The target was the major capsid protein of a cyanobacterial phage, the building block of the viral shell.

Target sequence: MGLTLIEAAKYENRLEHLAVLKTFSEGELLARLPFMNIAGSGLFYSAEQELPSVGFRAVNEGYTQSYGVVDQRAEAVHLFGGDVDVDRSIVDLMGPEARASQIEMKVRSMRLTLEATVINGDTSANPRAFDGLSKRLQPGDAMAIDNAGSGSSSGGGTAPGAPLDFDRLDELIDSVNAYGGSKVLVMSKAMRRQLNALARASIGGGVYQTSTNSFGMTVHRYQDCDLVTVDRDAQGIEVMGYDEAGGTSSIYCCTFGDQGVTGLQGPFQGRYGISVRDLGEVPDAPVFRTRVDWYVGFAVLQSRAAGRLFNITPAN

Starting minibinder, 68 residues: SEMVKQLLELAEDILEKVEKGEEDPERAYKEVKILFEILQHKGVDDDDPEVQRFKEIVEKVKEIRKNH

A model of the two together, with the target as the first chain:
């Protein structure tokens, strides 16, 4: 979660703001994804696409002229949030904890929705949202690797999928540049289970490591990449299920950082981060209203900061 | 890291206020516990001196709560 929410927690209602921050930090993806503060409604940047060619020459030969290719990109922040209404009679009969419970449920729904949007967001389906990793890394794209069996195509995507394979996973990891950030593998819980089973079955499977950090939390790594899972969205639907073409799923490798993959957040009343406002009892209904707002976006700032391994079948 | 420093700053402020009697010890303990849980989810290194100081603050607030 972004640092701006921590600053907001220094004001009155600190415990409520901390509860919101805690709820967001419970998601593996959102806990790791950094958020960049931007001054306006969007970010404009240039991404390297192609380096210019260079060559050696003989005496009295010229060089072949060339130029690099950059890609101008723009990312917007979007209005994300919701109102939580709790009937005044519920608060009167059950106390203020009923309202706090409803706020927590709304914030959890926001976290699950945002995590799903980072993966599956698609502006052609919802122009008020942002494009997620699946839309930015489609089969056939340079950073989308086909996990097809033997005889795989050149990225056209007609070959049948195959179970997860270390060689293809290593190819994915190598294709993503670190840019001084942290590489993370993003997958479903089912895919993590498949990777763990593959590691246990393999001679030399020690590159997959499970450990316990000093907080007692289980940490999963493959090589120098932390594993991050995304489970279900707010409607209970798997975000990265085996529901891609041919009953397959994907793994994403992302370099999280301000030079790679990052969330974006815009200012609300001169502050960044999630805004929680108690509107009190509203005039047109017997409810107490809390409004949660966040100006939020998503960016892949370099073409090689994110990659996808698609066409992975379940084991067996 | 900057995230850990900001969390620690807030925890230090809570500890200072509860030591001066300016904040309810039960509330202060709930707050520092939440901050510590946020820190746990960030995957920070245990041997970071700032993480160790954070653990000390949690124990100090816990002790103040027990004696209240």
């Amino acid at each position: 979660m972004g640092l701006t929410l921590i600053e907001a927690a220094k004001y009155e209602n600190r415990l409520e703001h901390l509860a919101v921050l805690k709820t967001f930090s419970e998601g593996e993806l959102l806990a790791r994804l950094p958020f960049m503060n931007i001054a306006g409604s969007g970010l404009f940047y240039s991404a390297e696409q192609e380096l210019p060619s260079v060559g050696f020459r003989a005496v009295n030969e010229g060089y072949t002229q060339s130029y690099g290719v950059v890609d101008q990109r723009a990312e917007a922040v979007h209005l994300f949030g919701g109102d939580v209404d709790v009937d005044r009679s519920i608060v009167d009969l059950m106390g203020p904890e009923a309202r706090a419970s409803q706020i927590e449920m709304k914030v959890r729904s926001m976290r699950l929705t945002l995590e799903a949007t980072v993966i599956n967001g698609d502006t052609s389906a919802n122009p008020r949202a942002f494009d997620g990793l699946s839309k930015r890394l489609q089969p056939g794209d340079a950073m989308a690797i086909d996990n097809a069996g033997s005889g795989s195509s050149s990225g056209g995507g007609t070959a049948p999928g195959a179970p997860l394979d270390f060689d293809r996973l290593d190819e994915l990891i190598d294709s993503v540049n670190a840019y001084g950030g942290s590489k993370v593998l993003v997958m479903s819980k089912a895919m993590r289970r498949q990777l763990n089973a593959l590691a246990r079955a393999s001679i030399g499977g020690g590159v997959y490591q499970t450990s316990t950090n000093s907080f007692g939390m289980t940490v999963h790594r493959y090589q120098d990449c932390d594993l991050v899972t995304v489970d279900r969205d707010a409607q209970g639907i798997e975000v990265m299920g085996y529901d891609e073409a041919g009953g397959t799923s994907s793994i994403y490798c992302c370099t999280f950082g301000d030079q790679g993959v990052t969330g974006l957040q815009g200012p609300f009343q001169g502050r960044y981060g999630i805004s929680v406002r108690d509107l009190g009892e509203v005039p047109d209904a017997p409810v107490f209203r809390t409004r949660v707002d966040w100006y939020v976006g998503f960016a892949v700032l370099q073409s090689r900061a994110a990659g996808r391994l698609f066409n992975i079948t379940p084991a067996n | 890291s900057e995230m850990v420093k900001q969390l620690l700053e807030l925890a230090e402020d809570i500890l200072e206020k509860v030591e001066k009697g300016e904040e309810d010890p039960e509330r202060a303990y709930k707050e520092v516990k939440i901050l510590f849980e946020i820190l746990q989810h960030k995957g920070v290194d245990d041997d970071d001196p700032e993480v160790q100081r954070f653990k000390e603050i949690v124990e100090k607030v816990k002790e103040i709560r027990k004696n209240h």

The site lay along the target's N-terminal helices, where hydrophobic Leu3, Ile6, Leu18 and Leu21 alternated with charged Lys10, Arg14 and Lys22, and extended to a loop bearing Ser214 and Phe215. The binder met it with two helices and adjoining loops.

All structures and binding effects were computed with a model, not measured. Each mutant was compared with the template, the best design so far. Changed residues belong to the binder, and the residues they touched belong to the target.

## Mutant 1: positions 6 and 46

Glutamine 6 to leucine was paired with aspartate 46 to asparagine. In the first helix, Gln6 had rested on Leu3 and Ile6, while the loop residue Asp46 touched Ser214. The mutant was predicted to underperform the template. No reliable pose emerged, leaving the cause unclear.

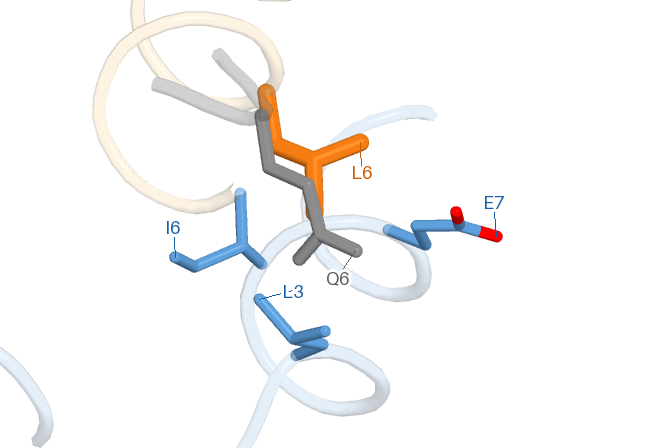
Glutamine 6 to leucine near Leu3, Ile6 and Glu7, with the old side chain gray, the new one orange and target residues blue. The close-ups each come from a single predicted structure, whose polar contacts are dashed; the discussion ignores those that don't recur across predictions.

## Mutant 2: positions 23 and 46

Glutamate 23 to glutamine accompanied aspartate 46 to tyrosine. Glu23, between the helices, had formed a salt bridge with Arg14, and Asp46 lay against Ser214. Per the model, the pair probably impaired recognition. The binding mode was uncertain, but neutral glutamine could not have kept that bridge.

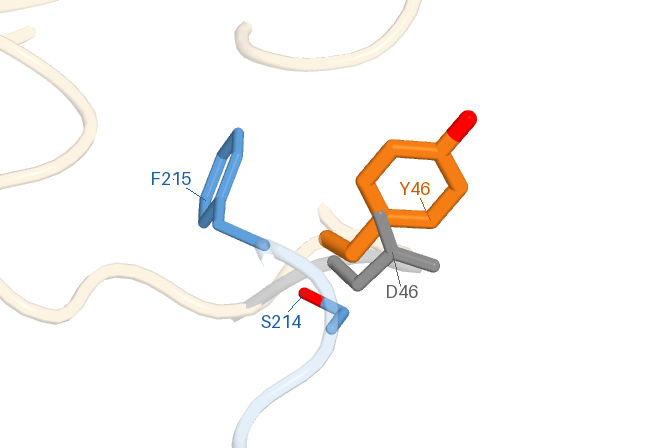
Aspartate 46 to tyrosine beside Ser214 and Phe215.

## Mutant 3: positions 34 and 42

The second helix received isoleucine 34 to leucine and lysine 42 to leucine. Ile34 had contacted Leu18 and Lys22, and Lys42 had hydrogen-bonded to the Ala31 backbone. Given both changes, the binder was expected to bind better, and it became the template.

Leu34 added a contact with Ala19, Leu42 only grazed Ala31, and the binder's His41 gained a hydrogen bond to Ser25. Leucine branches farther from the backbone than isoleucine, which may have suited this hydrophobic patch.

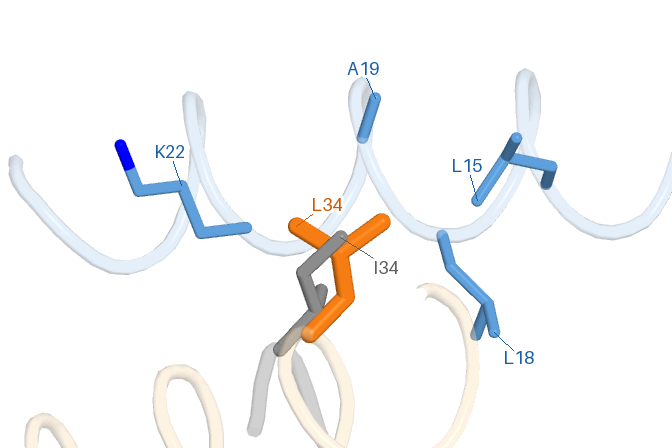
Isoleucine 34 to leucine among Leu15, Leu18, Ala19 and Lys22.

## Mutant 4: positions 6 and 43

Glutamine 6 to glycine came with glycine 43 to aspartate. Gln6 had no consistent partner in this template, and Gly43, in a loop, brushed Asn213. When these changes were introduced, predicted binding weakened, with no dependable pose. Glycine may have loosened the helix, or aspartate strained the loop.

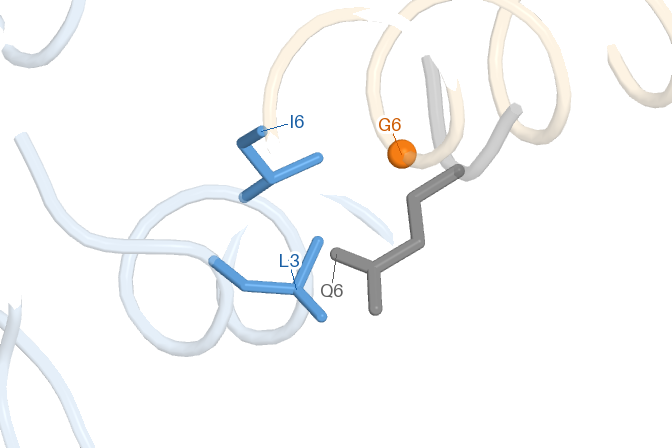
Glutamine 6 to glycine near Leu3 and Ile6.

## Mutant 5: positions 31 and 37

Glutamate 31 to asparagine was combined with glutamate 37 to leucine, both in the second helix. Glu31 had bridged to Arg14 and touched Leu15 and Leu18, while Glu37 lay on Lys22. The model placed this mutant far below the template and could not dock it convincingly. Removing two acids facing basic residues may have been costly.

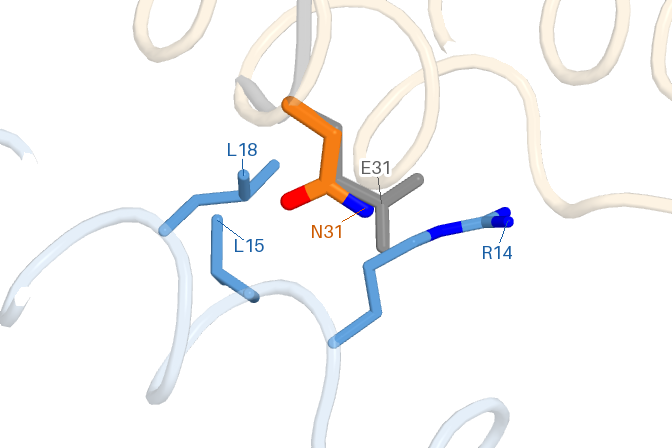
Glutamate 31 to asparagine, overlaid on the template's pose, near Arg14, Leu15 and Leu18.

## Mutant 6: positions 27 and 31

Arginine 27 to asparagine joined glutamate 31 to aspartate. Arg27, early in the second helix, had leaned on Leu15, and Glu31 on Arg14, Leu15 and Leu18. The binder was predicted to underperform the template badly, and its pose was unresolved. Keeping the negative charge was not enough, perhaps because both new residues favor helices poorly.

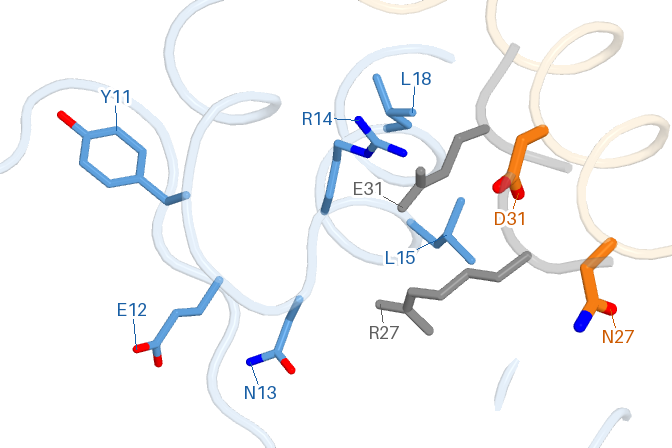
Arginine 27 to asparagine and glutamate 31 to aspartate near Arg14, Leu15 and Leu18.

## Mutant 7: positions 10 and 44

Leucine 10 to isoleucine was tested with valine 44 to proline. Leu10, in the first helix, had skimmed Arg14 and Leu18, and Val44 made a backbone hydrogen bond to Ser214. Per the model, recognition probably improved, and both changes were carried forward.

Ile10 met Ala9, while Pro44 and the binder's Leu39 settled against Phe215, although Asp46 lost a backbone hydrogen bond to Ser214. Proline may have stiffened the loop while offering the aromatic ring a nonpolar surface.

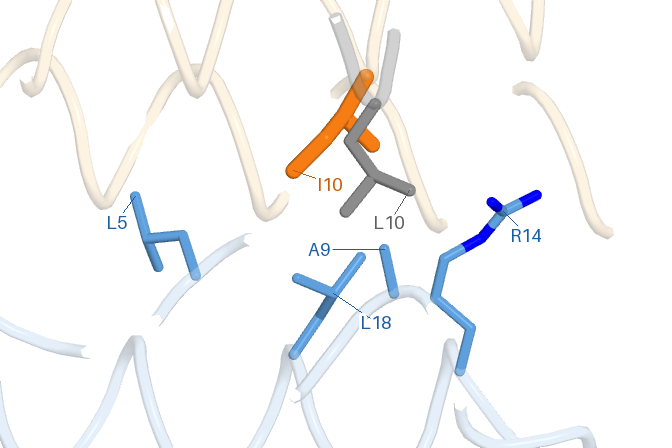
Leucine 10 to isoleucine near Leu5, Ala9, Arg14 and Leu18.

## Mutant 8: positions 27 and 43

Arginine 27 to glutamate was paired with glycine 43 to aspartate. Arg27 had touched Leu15 and formed a salt bridge with Glu16, and Gly43 just reached Asn213. So altered, the binder was expected to bind worse.

Glu27 lost the bridge and most contact with Leu15, while Asp43 hydrogen-bonded to Asn213 and touched Val219. Both mutants with Asp43 had fared worse, hinting that the loop preferred glycine's flexibility.

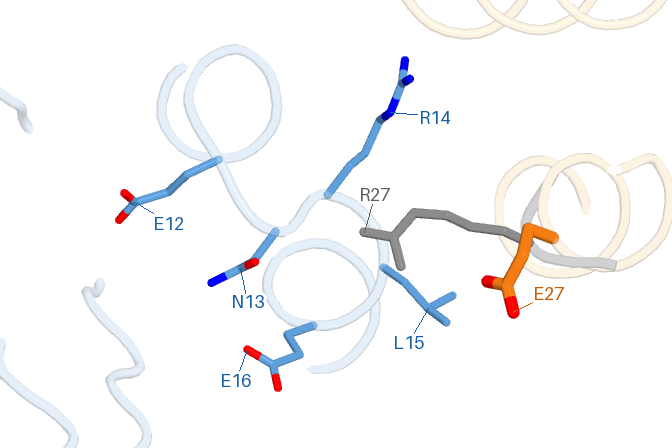
Arginine 27 to glutamate near Arg14, Leu15 and Glu16.

## Mutant 9: positions 3 and 30

Methionine 3 to glutamine accompanied lysine 30 to serine, one in each helix. Met3 had rested on Gly2, and Lys30 on Leu15. With these changes, modelled binding weakened.

Gln3 hydrogen-bonded to the Met1 backbone and touched Leu3 and Ile6, but Ser30 scarcely reached Leu15, and the binder's Ile10 left Ala9. Lost nonpolar surface may have outweighed the new bond.

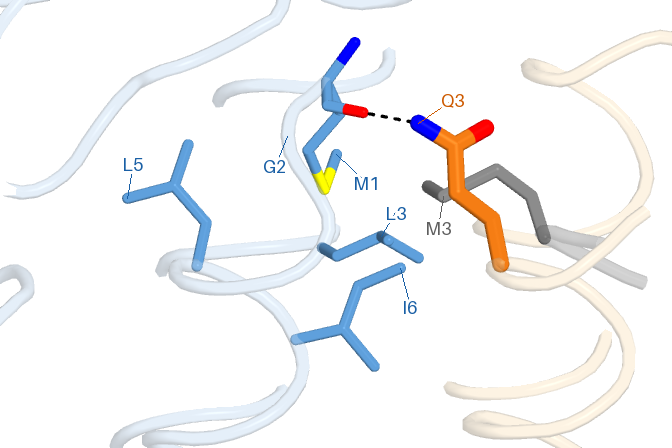
Methionine 3 to glutamine among Met1, Gly2, Leu3 and Ile6.

## Mutant 10: positions 17, 31 and 35

The changes were lysine 17 to glutamate, glutamate 31 to serine and leucine 35 to alanine. Lys17, in the first helix, had lacked a stable partner. Glu31 had engaged Arg14, Leu15 and Leu18, and Leu35 had touched Leu18. The prediction placed this mutant above the template, which it replaced.

Glu17 now bridged to Arg14, while Ser31 and Ala35 only brushed the target's leucines. The binder's Leu39 left Phe215. Moving the acid may have preserved charge pairing while smaller side chains eased the fit.

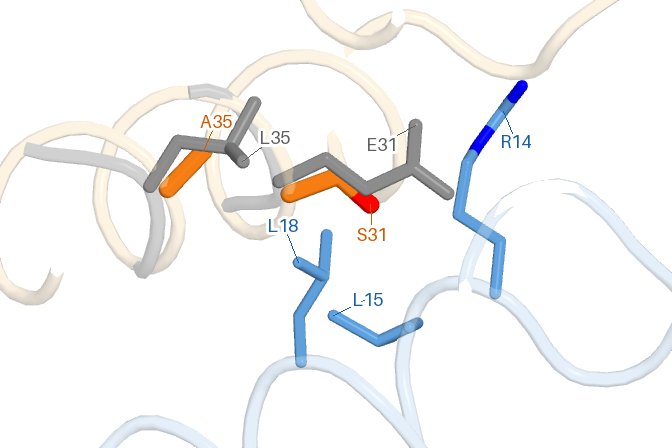
Glutamate 31 to serine and leucine 35 to alanine facing Arg14, Leu15 and Leu18.

## Mutant 11: positions 2 and 42

Glutamate 2 to glutamine came with leucine 42 to tyrosine. Glu2 had lain against Leu3, and Leu42 grazed Ala31. The mutant was predicted to underperform the template.

Gln2 kept its contact and Tyr42 reached Met1, but the binder's Gln6 lost Leu3, Glu7 and a hydrogen bond to Lys10. The bulky ring may have displaced the target's N-terminus.

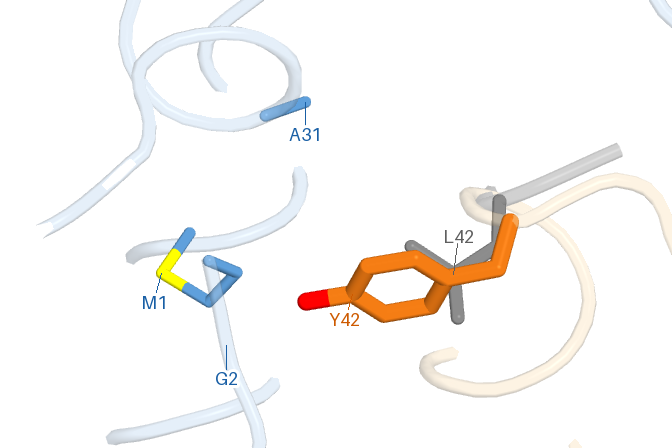
Leucine 42 to tyrosine near Met1, Gly2 and Ala31.

## Mutant 12: positions 17 and 34

Glutamate 17 to aspartate joined leucine 34 to valine. Glu17 had paired with Arg14, and Leu34 with Leu18, Ala19 and Lys22. Per the model, recognition probably suffered.

Asp17 retained the salt bridge, but Val34 missed Ala19, and the binder's Phe36 left Phe215. Valine was plausibly too short for the patch.

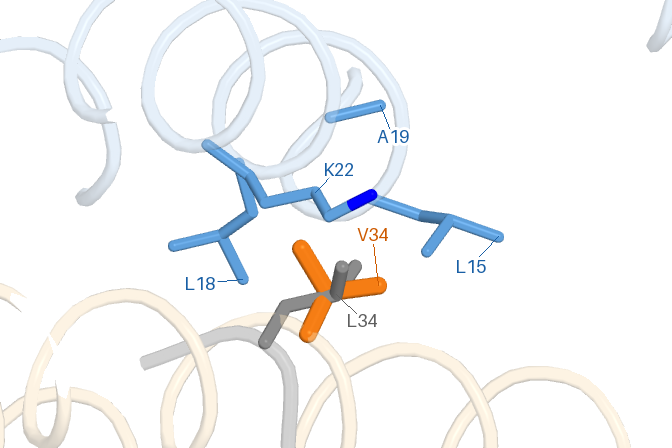
Leucine 34 to valine near Leu18, Ala19 and Lys22.

## Mutant 13: positions 7, 10 and 17

The first helix received leucine 7 to histidine, isoleucine 10 to methionine and glutamate 17 to tryptophan. The old residues had met Ile6, Lys10 and Arg14, respectively. This binder was expected to bind far worse. Without a trustworthy pose, polarity at 7 and extra length or bulk at 10 and 17 all remained possible causes.

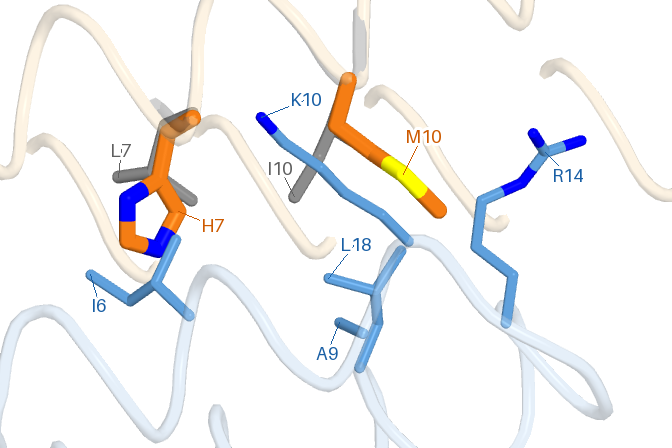
Leucine 7 to histidine and isoleucine 10 to methionine, overlaid on the template's pose, near Ile6, Lys10 and Arg14.

## Mutant 14: positions 27 and 30

Arginine 27 to glutamate was combined with lysine 30 to valine. Arg27 had contacted Leu15 and bridged to Glu16, while Lys30 only skimmed Leu15. When these changes were introduced, predicted binding improved, giving a new template.

Both new residues touched Leu15 and Pro96, and Val30 also reached Glu97. The binder's Glu26 met Pro96 and its Lys33 bridged to Glu97, although backbone hydrogen bonds to Ser214 were lost. Engaging another target helix likely helped. Glu27 had also appeared in mutant 8, so its value seemed to depend on context.

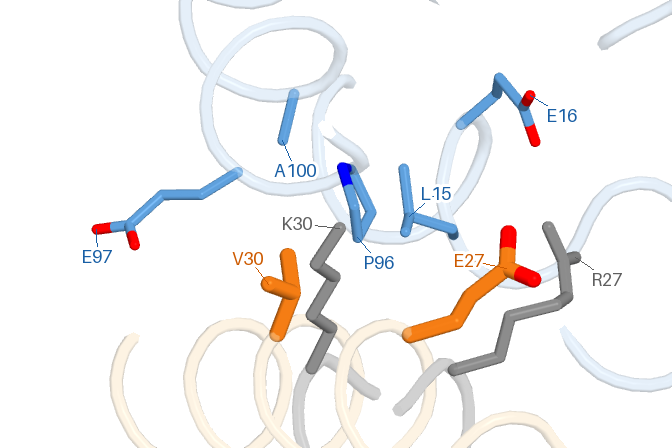
Arginine 27 to glutamate and lysine 30 to valine near Leu15, Pro96 and Glu97.

## Mutant 15: positions 17 and 46

Glutamate 17 to alanine accompanied aspartate 46 to glycine. Glu17 had bridged to Arg14, and Asp46 had hydrogen-bonded to Ser214. The model placed this mutant about level with the template, which was retained.

Ala17 made no lasting contact, while Gly46 bonded to Ser214 through the backbone. The binder's His41 gained Met217 and its Val51 gained Phe215. Either both acids were dispensable or these contacts compensated.

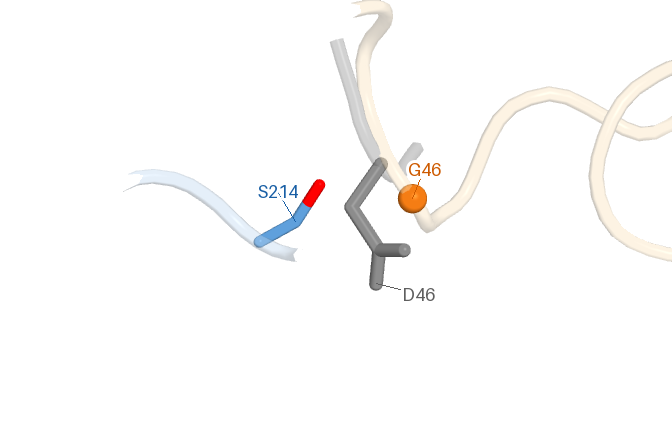
Aspartate 46 to glycine beside Ser214.

## Mutant 16: positions 10 and 27

Isoleucine 10 to tyrosine was paired with glutamate 27 to methionine. Ile10 had rested on Lys10, and Glu27 on Leu15 and Pro96. The mutant was predicted to fall far short of the template.

Met27 kept both partners, but Tyr10 turned to Leu5, Arg14 and Leu18. The binder's Glu2 lost Leu3, and its Met3 traded Gly2 and Ile6 for Thr4. The large ring probably shifted the helix packing.

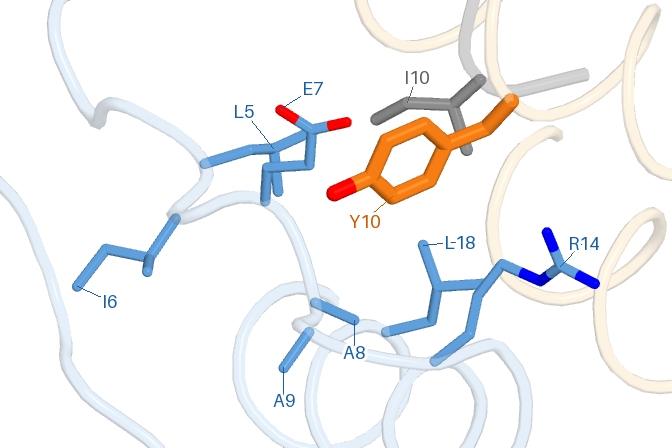
Isoleucine 10 to tyrosine near Leu5, Ile6, Arg14 and Leu18.

## Mutant 17: positions 23 and 34

Glutamate 23 to tyrosine came with leucine 34 to alanine. Glu23 had bridged to Arg14, and Leu34 had covered Leu18, Ala19 and Lys22. Per the model, recognition was probably severely impaired.

Tyr23 lay on Arg14 without a complementary charge, and Ala34 kept only Leu18. Both losses plausibly contributed.

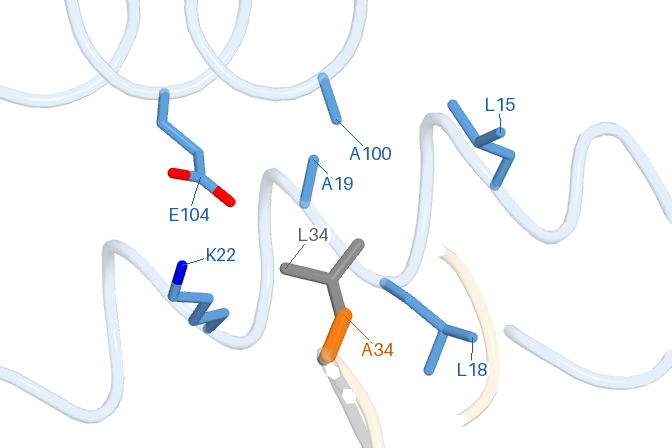
Leucine 34 to alanine near Leu18, Ala19 and Lys22.

## What the predictions favor

Mutant 14 was the best overall, combining the changes from mutants 3, 7, 10 and 14. It had a confidently modelled interface and was predicted to bind far better than the starting design.

Final sequence: SEMVKQLLEIAEDILEEVEKGEEDPEEAYVSVKLAFEILQHLGPDDDDPEVQRFKEIVEKVKEIRKNH

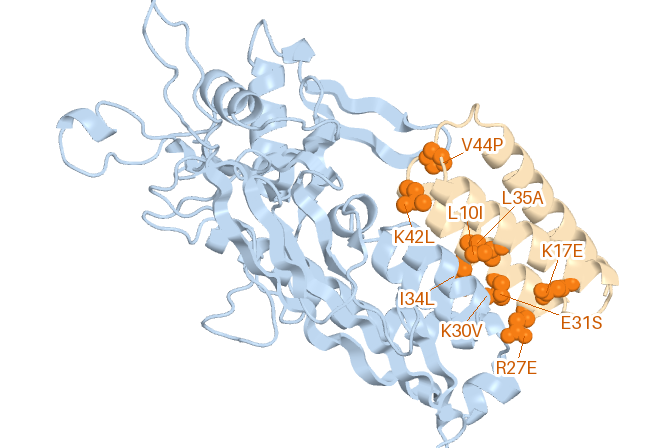
The final complex, with the target pale blue, the binder pale orange and side chains differing from the start as orange spheres.

Because changes always came in groups, each preference remains an inference. The predictions favored a hydrophobic center, with the binder's Leu34 and Ile38 over the target's Leu18 and Lys22, small residues at binder positions 31 and 35, and Val30 beside Glu27 against the target's Leu15 and Pro96. At the ends, the binder's Met3, Leu7 and Ile10 lined the target's first helix, while its Phe36 and Pro44 met Phe215.

Complementary charges surrounded this center. The binder's Glu9, Glu23, Glu37 and Lys33 paired with the target's Lys10, Arg14, Lys22 and Glu97, respectively, with Glu17 a seemingly optional second partner for Arg14.

The predictions argued against shortening binder residue 34, neutralizing 23, enlarging 10, or placing asparagine or aspartate at 31, tyrosine at 42 or aspartate at 43.